The surface that this binder covers on its target, a bacterial HicB family protein, has an acidic stretch of strand and loop, a patch of strand bearing nonpolar side chains, and a helix with small nonpolar residues between charged ones. The binder is a helical minibinder of 94 residues. Every structure and outcome here is computed, and none has been confirmed by experiment.

Target sequence: MKFNVTLDRDEDGAWIVECPSIPGCVSQGQTKEEALENIKDAIAACLQVRAERGLPLTIETHQVEVVA

Starting binder sequence: HLSERERRRLLRLAREIIDVIMGVAKRRIEGGELDVEEFLEEADRDVERYLEGLSDEERREARAIYEERFDEETKLTAFYAYQRIYRRELRARQ

Computed backbone of the complex, before any changes:
């Protein structure tokens, strides 16, 4: 199962990774690789919590074209 | 409208909140204290302690971030995410 993630950096250079299709799914790491590894466990935990609560596992996301 | 510098500063506050919550999860799970309600209470107390150490401006910003983005589901996710990591590390030591 594959998930899209976003990567960002805070002012100290730490990596923040979010999974936008799963509300509240976030991880961090000192390196990009560490943060990307950590998001995998965060995704699995999020899916577990949402399943246990009877919530939709993910929210729908779409790509749209913008003519600028 | 937020400048890029301000945006990255707010991300630092969010990351520091994550660190506090994960620190509680780590200590409790490694100590065998798996009651999730007790975890949630300790996480709230530790986040409040972190907030008390901030300047007035950053405290208001961090509190807004915590209240807006760190609901019960998000905190439980942090707990279970660390539990997965810890169980995997224990298996690797077999």
């Amino acid at each position: 199962m594959k998930f899209n993630v976003t990567l960002d950096r805070d002012e100290d250079g730490a990596w923040i990774v979010e999974c936008p299709s799963i509300p509240g799914c976030v991880s961090q790491g000192q390196t990009k690789e560490e943060a990307l590894e950590n998001i995998k466990d965060a995704i699995a935990a999020c899916l577990q919590v949402r399943a246990e609560r009877g919530l939709p596992l993910t929210i729908e996301t779409h790509q749209v074209e913008v003519v600028a | 409208h937020l400048s890029e510098r301000e945006r990255r500063r707010l991300l630092r506050l969010a990351r520091e909140i994550i660190d506090v919550i994960m620190g509680v999860a780590k200590r409790r799970i490694e100590g065998g204290e798996l009651d999730v309600e007790e975890f949630l209470e300790e996480a709230d107390r530790d986040v409040e302690r972190y907030l008390e150490g901030l300047s007035d401006e950053e405290r208001r910003e961090a509190r807004a971030i915590y209240e807006e983005r760190f609901d019960e589901e998000t905190k439980l996710t942090a707990f279970y995410a660390y539990q997965r990591i810890y169980r995997r590390e224990l298996r690797a030591r077999q």

The binder's helix 1 lies along the acidic stretch and the neighboring strands, while helix 4 runs against the target's helix. Each design makes one substitution in the template, meaning the best design so far, and is compared with it. Substitutions always refer to binder residues.

Design 1. Arg7, in helix 1, forms a salt bridge with the target's Asp8. Could Arg7→Lys cost the binder some of its grip on the target?

Prediction: Yes, the modelled grip loosens, and the starting design remains the template. Lys7 only grazes Asp8. Lysine keeps the positive charge, so the likely problem is that it lacks arginine's reach and broad hydrogen-bonding tip.

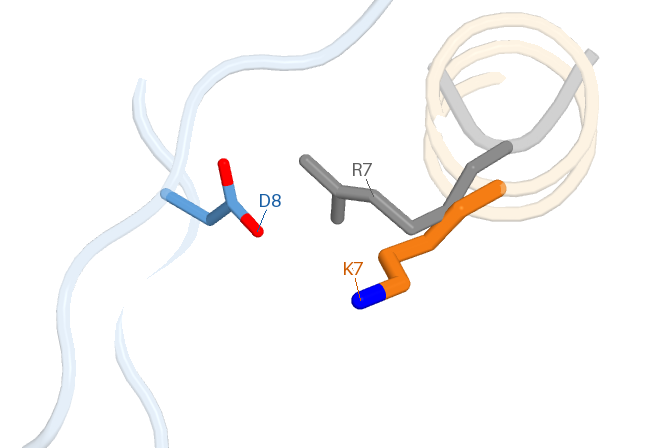
Arg7→Lys beside the target's Asp8, with the old side chain in gray, the new one in orange and target residues in blue. Throughout, dashed lines are the polar contacts of just the one model drawn; the discussion ignores those that don't recur across predictions.

Design 2. Consider Arg8→His in helix 1. The arginine rests on the target's Asp10 and Glu11, and its backbone hydrogen-bonds to that of Glu11. Does the substitution raise, lower or preserve binding?

Prediction: It lowers computed binding sharply and is dropped. No reliable bound arrangement emerges, so there are no new contacts to read. Histidine is shorter, stiffer and mostly uncharged, probably a poor match for this acidic stretch.

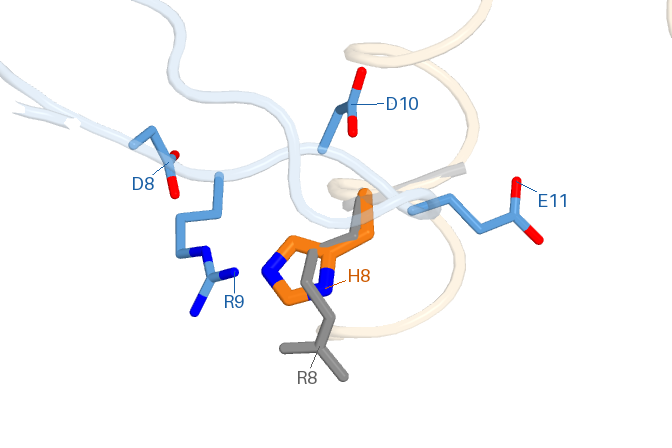
Arg8→His with the target's Asp8, Arg9, Asp10 and Glu11.

Design 3. Arg12, one helical turn further on, lies against the target's Asp10, Glu11 and Asp12 and forms a salt bridge with Glu11. Does Arg12→Leu compromise binding relative to the template?

Prediction: Yes, predicted binding suffers badly, and Arg12 stays. This design cannot be placed on the target with confidence. Leucine suits a helix, but it offers no charge or hydrogen bond to the carboxylates, which may explain the loss.

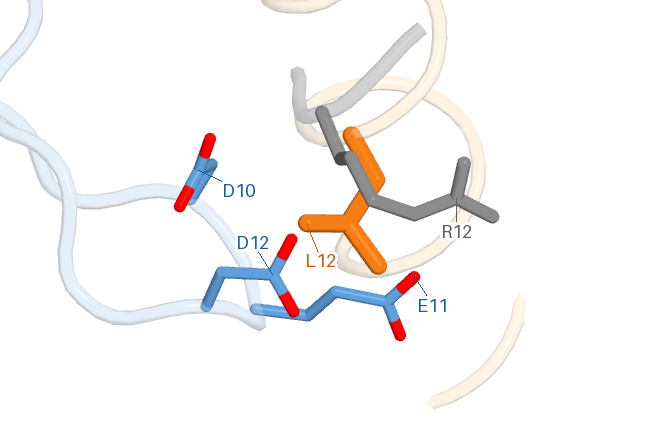
Arg12→Leu, laid onto the template's pose, with the target's Asp10, Glu11 and Asp12.

Design 4. Ala78, in helix 4, has no lasting contact with the target. Could Ala78→Phe weaken the binder's hold?

Prediction: No, the modelled hold tightens, and this design becomes the template. Phe78 packs against Val26 on a target strand, and the binder's Thr77 gains contact with the target's Val49. The ring probably spans a gap that alanine cannot, shielding nonpolar surface from water.

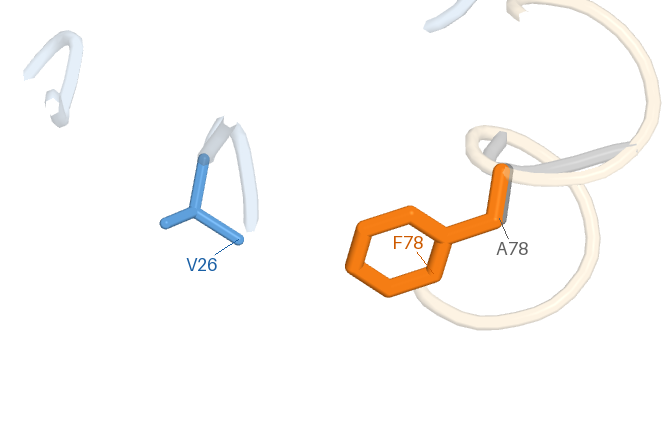
Ala78→Phe with the target's Val26.

Design 5. Consider Ala81→Met in helix 4, where the alanine touches only the target's Asp41. Does it raise, lower or preserve binding?

Prediction: It raises computed binding, and Met81 joins Phe78 in the template. The methionine lies across the target's Asn38, Asp41 and Ala42, and its long, flexible chain plausibly helps by covering more of that helix.

Other contacts shift too. The binder's Glu73 moves its salt bridge from the target's Arg50 to Arg53 and touches Leu55, while the binder's Leu76 replaces Thr77 against the target's Val49.

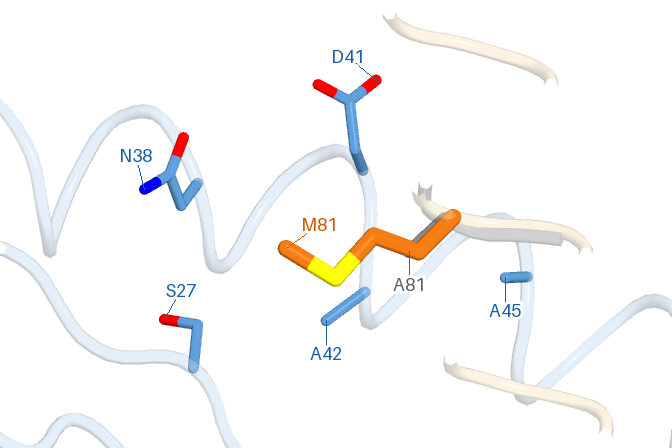
Ala81→Met with the target's Ser27, Asn38, Asp41, Ala42 and Ala45.

Design 6. Arg15, in helix 1, forms salt bridges with the target's Asp10 and Asp12 and leans on Ala14, Ile16 and Gln28. Does Arg15→Glu compromise binding?

Prediction: Yes, binding is expected to be far weaker, so the template is unchanged. The design has no dependable bound pose. Reversing the charge presumably turns attraction to the aspartates into repulsion.

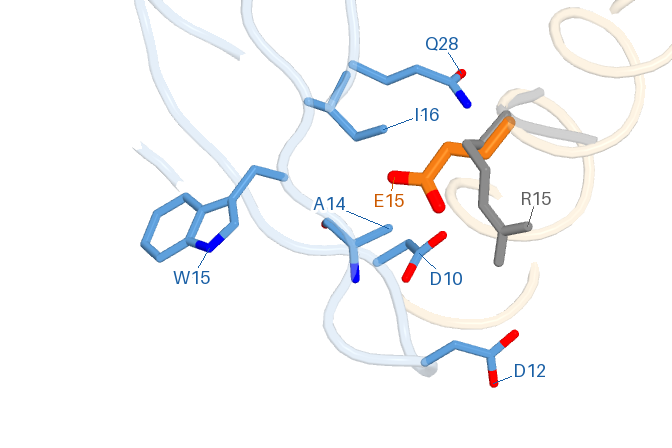
Arg15→Glu, laid onto the template's pose, with the target's Asp10, Asp12, Ala14, Trp15, Ile16 and Gln28.

Design 7. Ile18, in helix 1, sits against the target's Val26 and Gln28. Could Ile18→Met cost the binder some grip?

Prediction: No, the modelled grip stays about as before, and Ile18 is retained. Met18 touches the same residues, which suggests that a branched or an unbranched nonpolar chain of this size will serve. Elsewhere, the binder's Glu73 returns to the target's Arg50, leaving Arg53 and Leu55, and the binder's Leu76 loses the target's Val49, all without a clear net effect.

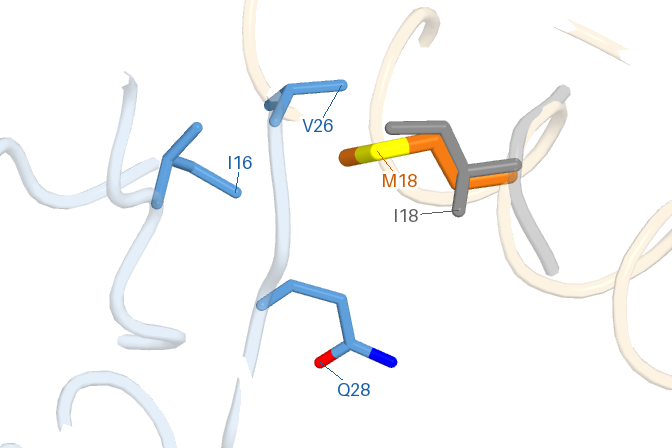
Ile18→Met with the target's Ile16, Val26 and Gln28.

Design 8. Consider Arg69→Ile in helix 3, where the arginine forms a salt bridge with Glu18 on a target strand. Does it raise, lower or preserve binding?

Prediction: It lowers predicted binding greatly and is not kept. Ile69 makes no consistent contact with the target. A short, uncharged side chain cannot pair with the glutamate, and the size of the drop suggests that this bridge is an important anchor.

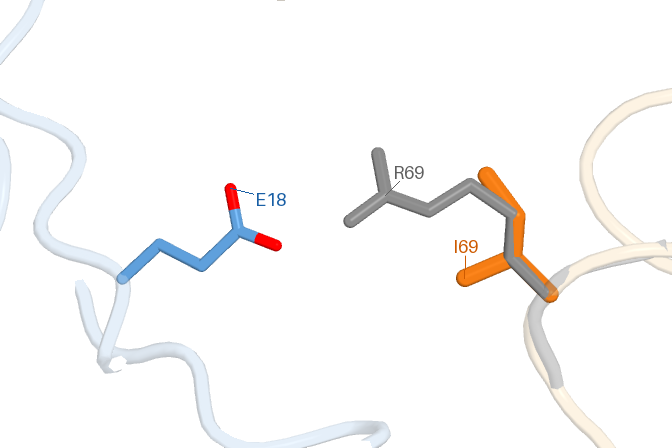
Arg69→Ile with the target's Glu18.

Design 9. The template's Ile18 still covers the target's Val26 and Gln28. Does Ile18→Ala compromise binding?

Prediction: Yes, computed binding falls, and the isoleucine stays. Ala18 loses Val26 and merely brushes Gln28. The binder's Glu73 again switches to the target's Arg50, but it also does so with Met18, at no evident cost. The likelier cause is lost bulk, since isoleucine and methionine reach the valine and alanine does not.

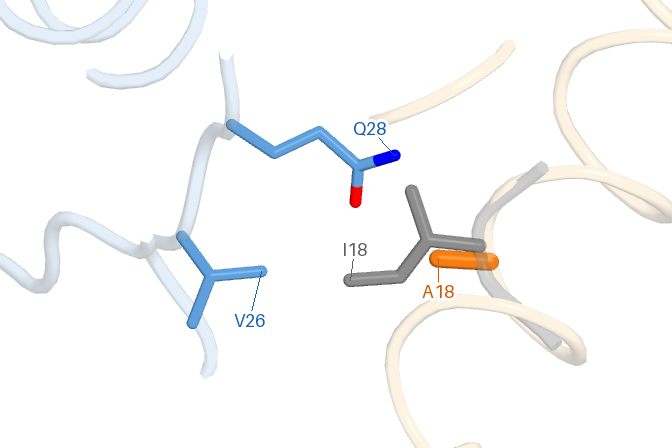
Ile18→Ala with the target's Val26 and Gln28.

Design 10. Arg8 lies on the target's Asp10 and Glu11, with a backbone hydrogen bond to the latter. Could Arg8→Lys loosen the binder's hold?

Prediction: No, the modelled hold is much the same, and the template keeps Arg8. Lys8 preserves those contacts, adding a salt bridge to the target's Asp8 and a hydrogen bond to the backbone of its Arg9. The additions bring no clear gain. Taken with the histidine result, this suggests that position 8 needs a long, positive side chain and, unlike position 7, accepts either kind.

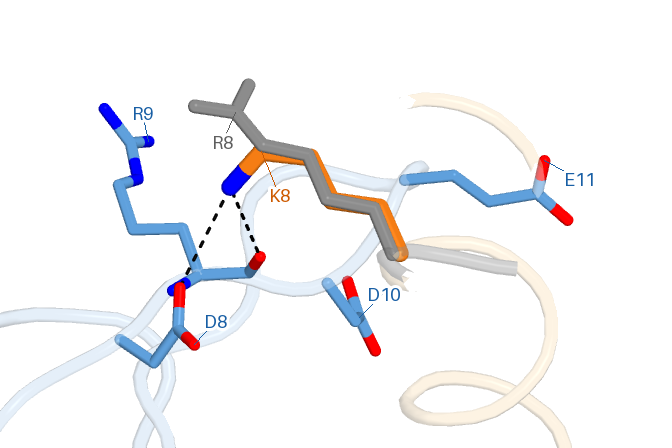
Arg8→Lys with the target's Asp8, Arg9, Asp10 and Glu11.

Design 11. Consider Arg15→His, replacing the residue that bridges the target's Asp10 and Asp12 and touches Ala14, Ile16 and Gln28. Does it raise, lower or preserve binding?

Prediction: It lowers expected binding steeply and is set aside. His15 hydrogen-bonds to Asp10 and Gln28 and packs against Ala14 and Gln28, but the salt bridges and the Ile16 contact are gone. Since glutamate and histidine both fare so poorly, the site appears to need positive charge with a long reach, and hydrogen bonds alone seem insufficient.

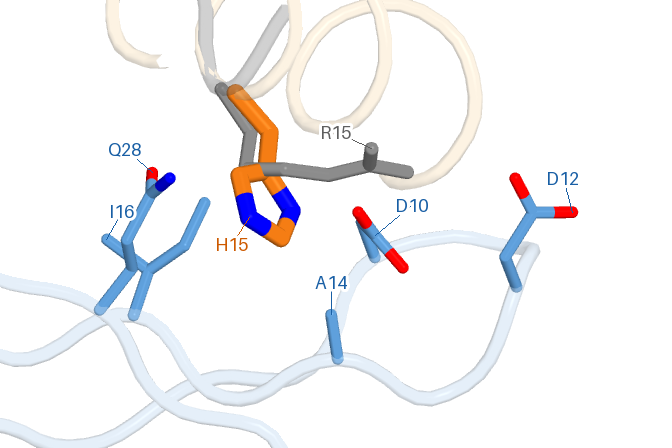
Arg15→His with the target's Asp10, Asp12, Ala14, Ile16 and Gln28.

Design 12. Arg88, late in helix 4, forms a salt bridge with the target's Asp41, as does the binder's Arg84. Does Arg88→Ala compromise binding?

Prediction: Yes, predicted binding weakens, and Arg88 remains. Ala88 has no stable contact with the target. Arg88 therefore seems to contribute even though Asp41 has another partner, although removing it costs less than replacing Arg69.

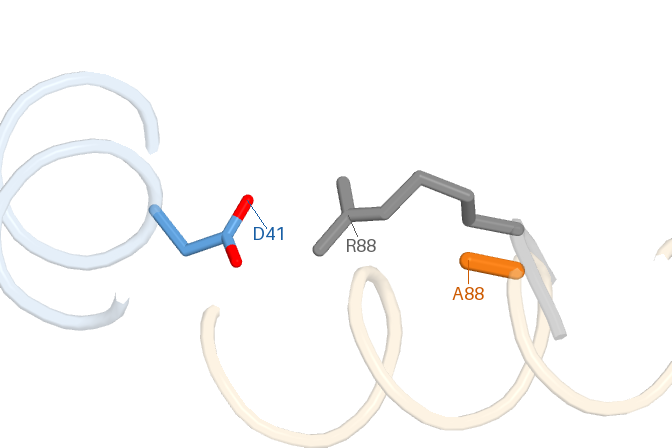
Arg88→Ala with the target's Asp41.

Design 13. Thr77, in helix 4, packs against Ala45 and Cys46 on the target's helix. Could Thr77→Ile cost the binder some of its grip?

Prediction: Yes, the modelled grip loosens greatly, and the substitution is discarded. Ile77 keeps Cys46 but trades Ala45 for Gly24 in a target loop. The binder's Glu73 moves to the target's Arg50, and its Leu76 comes off the target's Val49, shifts also seen with the tolerated Met18. Although nonpolar like its surroundings, isoleucine may be too bulky where the helices come close.

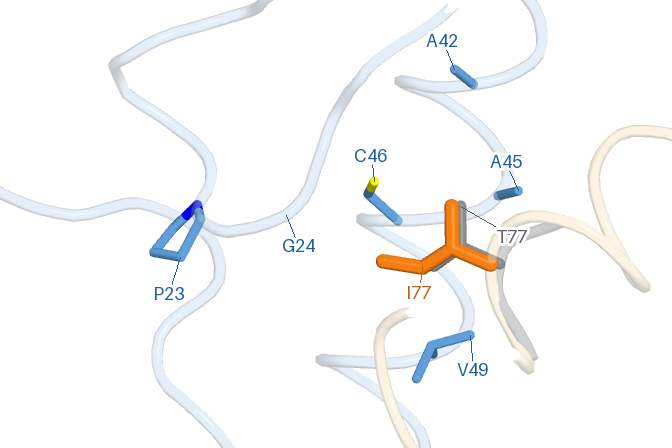
Thr77→Ile with the target's Pro23, Gly24, Ala42, Ala45, Cys46 and Val49.

Design 14. Consider Thr77→Gly, which removes the side chain that meets the target's Ala45 and Cys46. Does it raise, lower or preserve binding?

Prediction: It raises computed binding, and Gly77 enters the template alongside Phe78 and Met81. The glycine only skims the target's Ala45, Cys46 and Val49, but the binder's Thr74 now reaches the target's Gly24, and its Arg84 reaches Ala45.

Glycine usually makes a helix less stable, yet here it probably lets helix 4 settle closer to the target. The order of glycine, threonine and isoleucine, from most to least favored, fits a site with very little room.

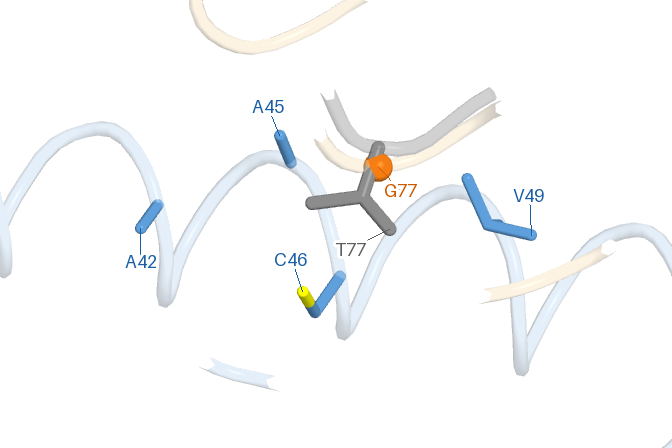
Thr77→Gly with the target's Ala42, Ala45, Cys46 and Val49.

Design 15. Tyr80, in helix 4, lies on the target's Ala45, Gln48 and Val49. Does Tyr80→Phe compromise binding?

Prediction: No, it roughly matches the template in predicted binding, and Tyr80 is kept. Phe80 still covers Ala45 and Val49 but loses Gln48, and the binder's Met81 loses the target's Asn38. The ring appears to do the useful packing, with little owed to the hydroxyl.

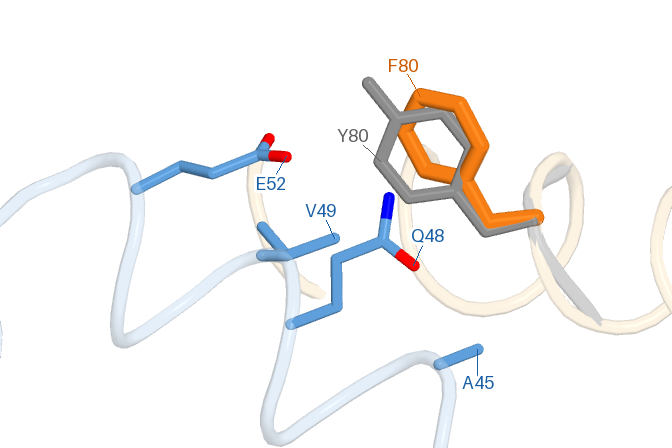
Tyr80→Phe with the target's Ala45, Gln48, Val49 and Glu52.

Design 16. Leu76, in helix 4, touches the target's Val49. Could Leu76→Ile weaken the binder's hold?

Prediction: No, the modelled hold hardly changes, and the template stands. Ile76 also meets Val49, and the binder's Tyr80 picks up the target's Glu52. The two side chains share size and nonpolar character, and the position of the branch seems to matter little here.

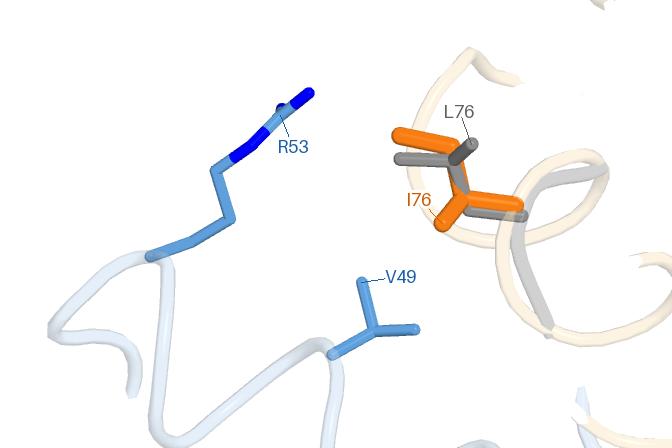
Leu76→Ile with the target's Val49 and Arg53.

Design 17. Consider Glu72→Asp early in helix 4, where the glutamate rests against the target's Arg53 and forms a salt bridge with it. Does it raise, lower or preserve binding?

Prediction: It approximately preserves computed binding, and Glu72 stays. The shorter Asp72 scarcely reaches Arg53, and the binder's Ile18 loses contact with the target's Val26. The bridge may be dispensable because the binder's Glu73 also pairs with Arg53, though the contacts do not explain why losing Val26 costs so little here.

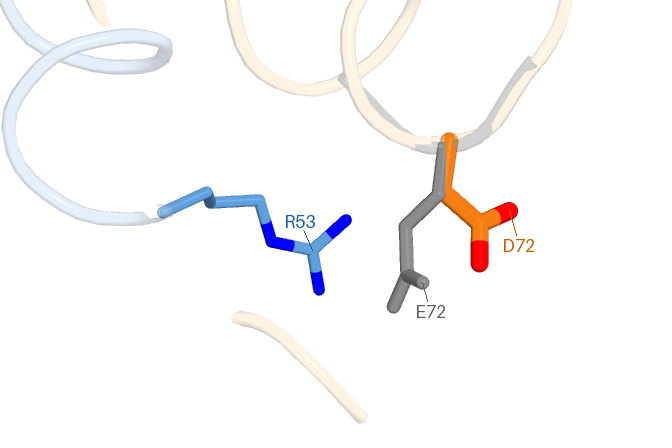
Glu72→Asp with the target's Arg53.

The best design overall is design 14, which carries Thr77→Gly + Ala78→Phe + Ala81→Met, all in helix 4. Its interface is modelled with confidence, and it is predicted to bind far better than the starting design.

Final binder sequence: HLSERERRRLLRLAREIIDVIMGVAKRRIEGGELDVEEFLEEADRDVERYLEGLSDEERREARAIYEERFDEETKLGFFYMYQRIYRRELRARQ

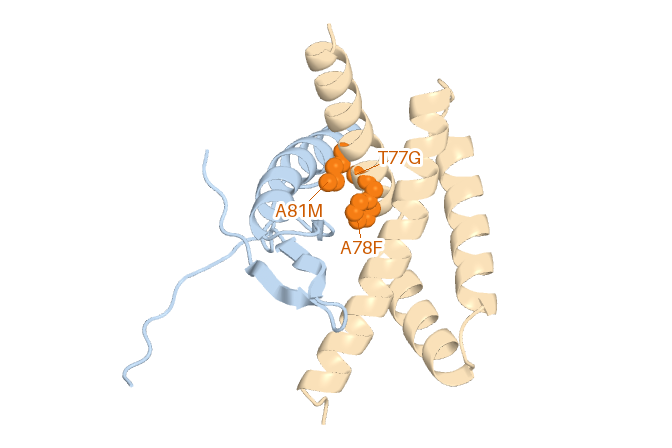
The whole final complex, with the target in pale blue, the binder in pale orange and the side chains that differ from the start as orange spheres.

Against this target, the predictions favor long, positive side chains facing its acidic residues. Arginines at binder positions 12 and 15 serve the target's Asp10, Glu11 and Asp12, and Arg69 serves its Glu18. These are among the costliest to replace, along with position 8, which takes arginine or lysine. Arginine is also favored at 7, facing the target's Asp8, and at 88, facing its Asp41.

Between these charged sites, the predictions favor nonpolar side chains sized to the space. Isoleucine or methionine at 18 and phenylalanine at 78 cover the target's Val26. Along the target's helix, the binder does best with methionine at 81 and glycine at 77, while 80 accepts tyrosine or phenylalanine, 76 leucine or isoleucine, and 72 either acidic residue. The changes to avoid are removing or reversing the positive charges, using histidine at 8 or 15, shrinking position 18 to alanine, and adding bulk at 77.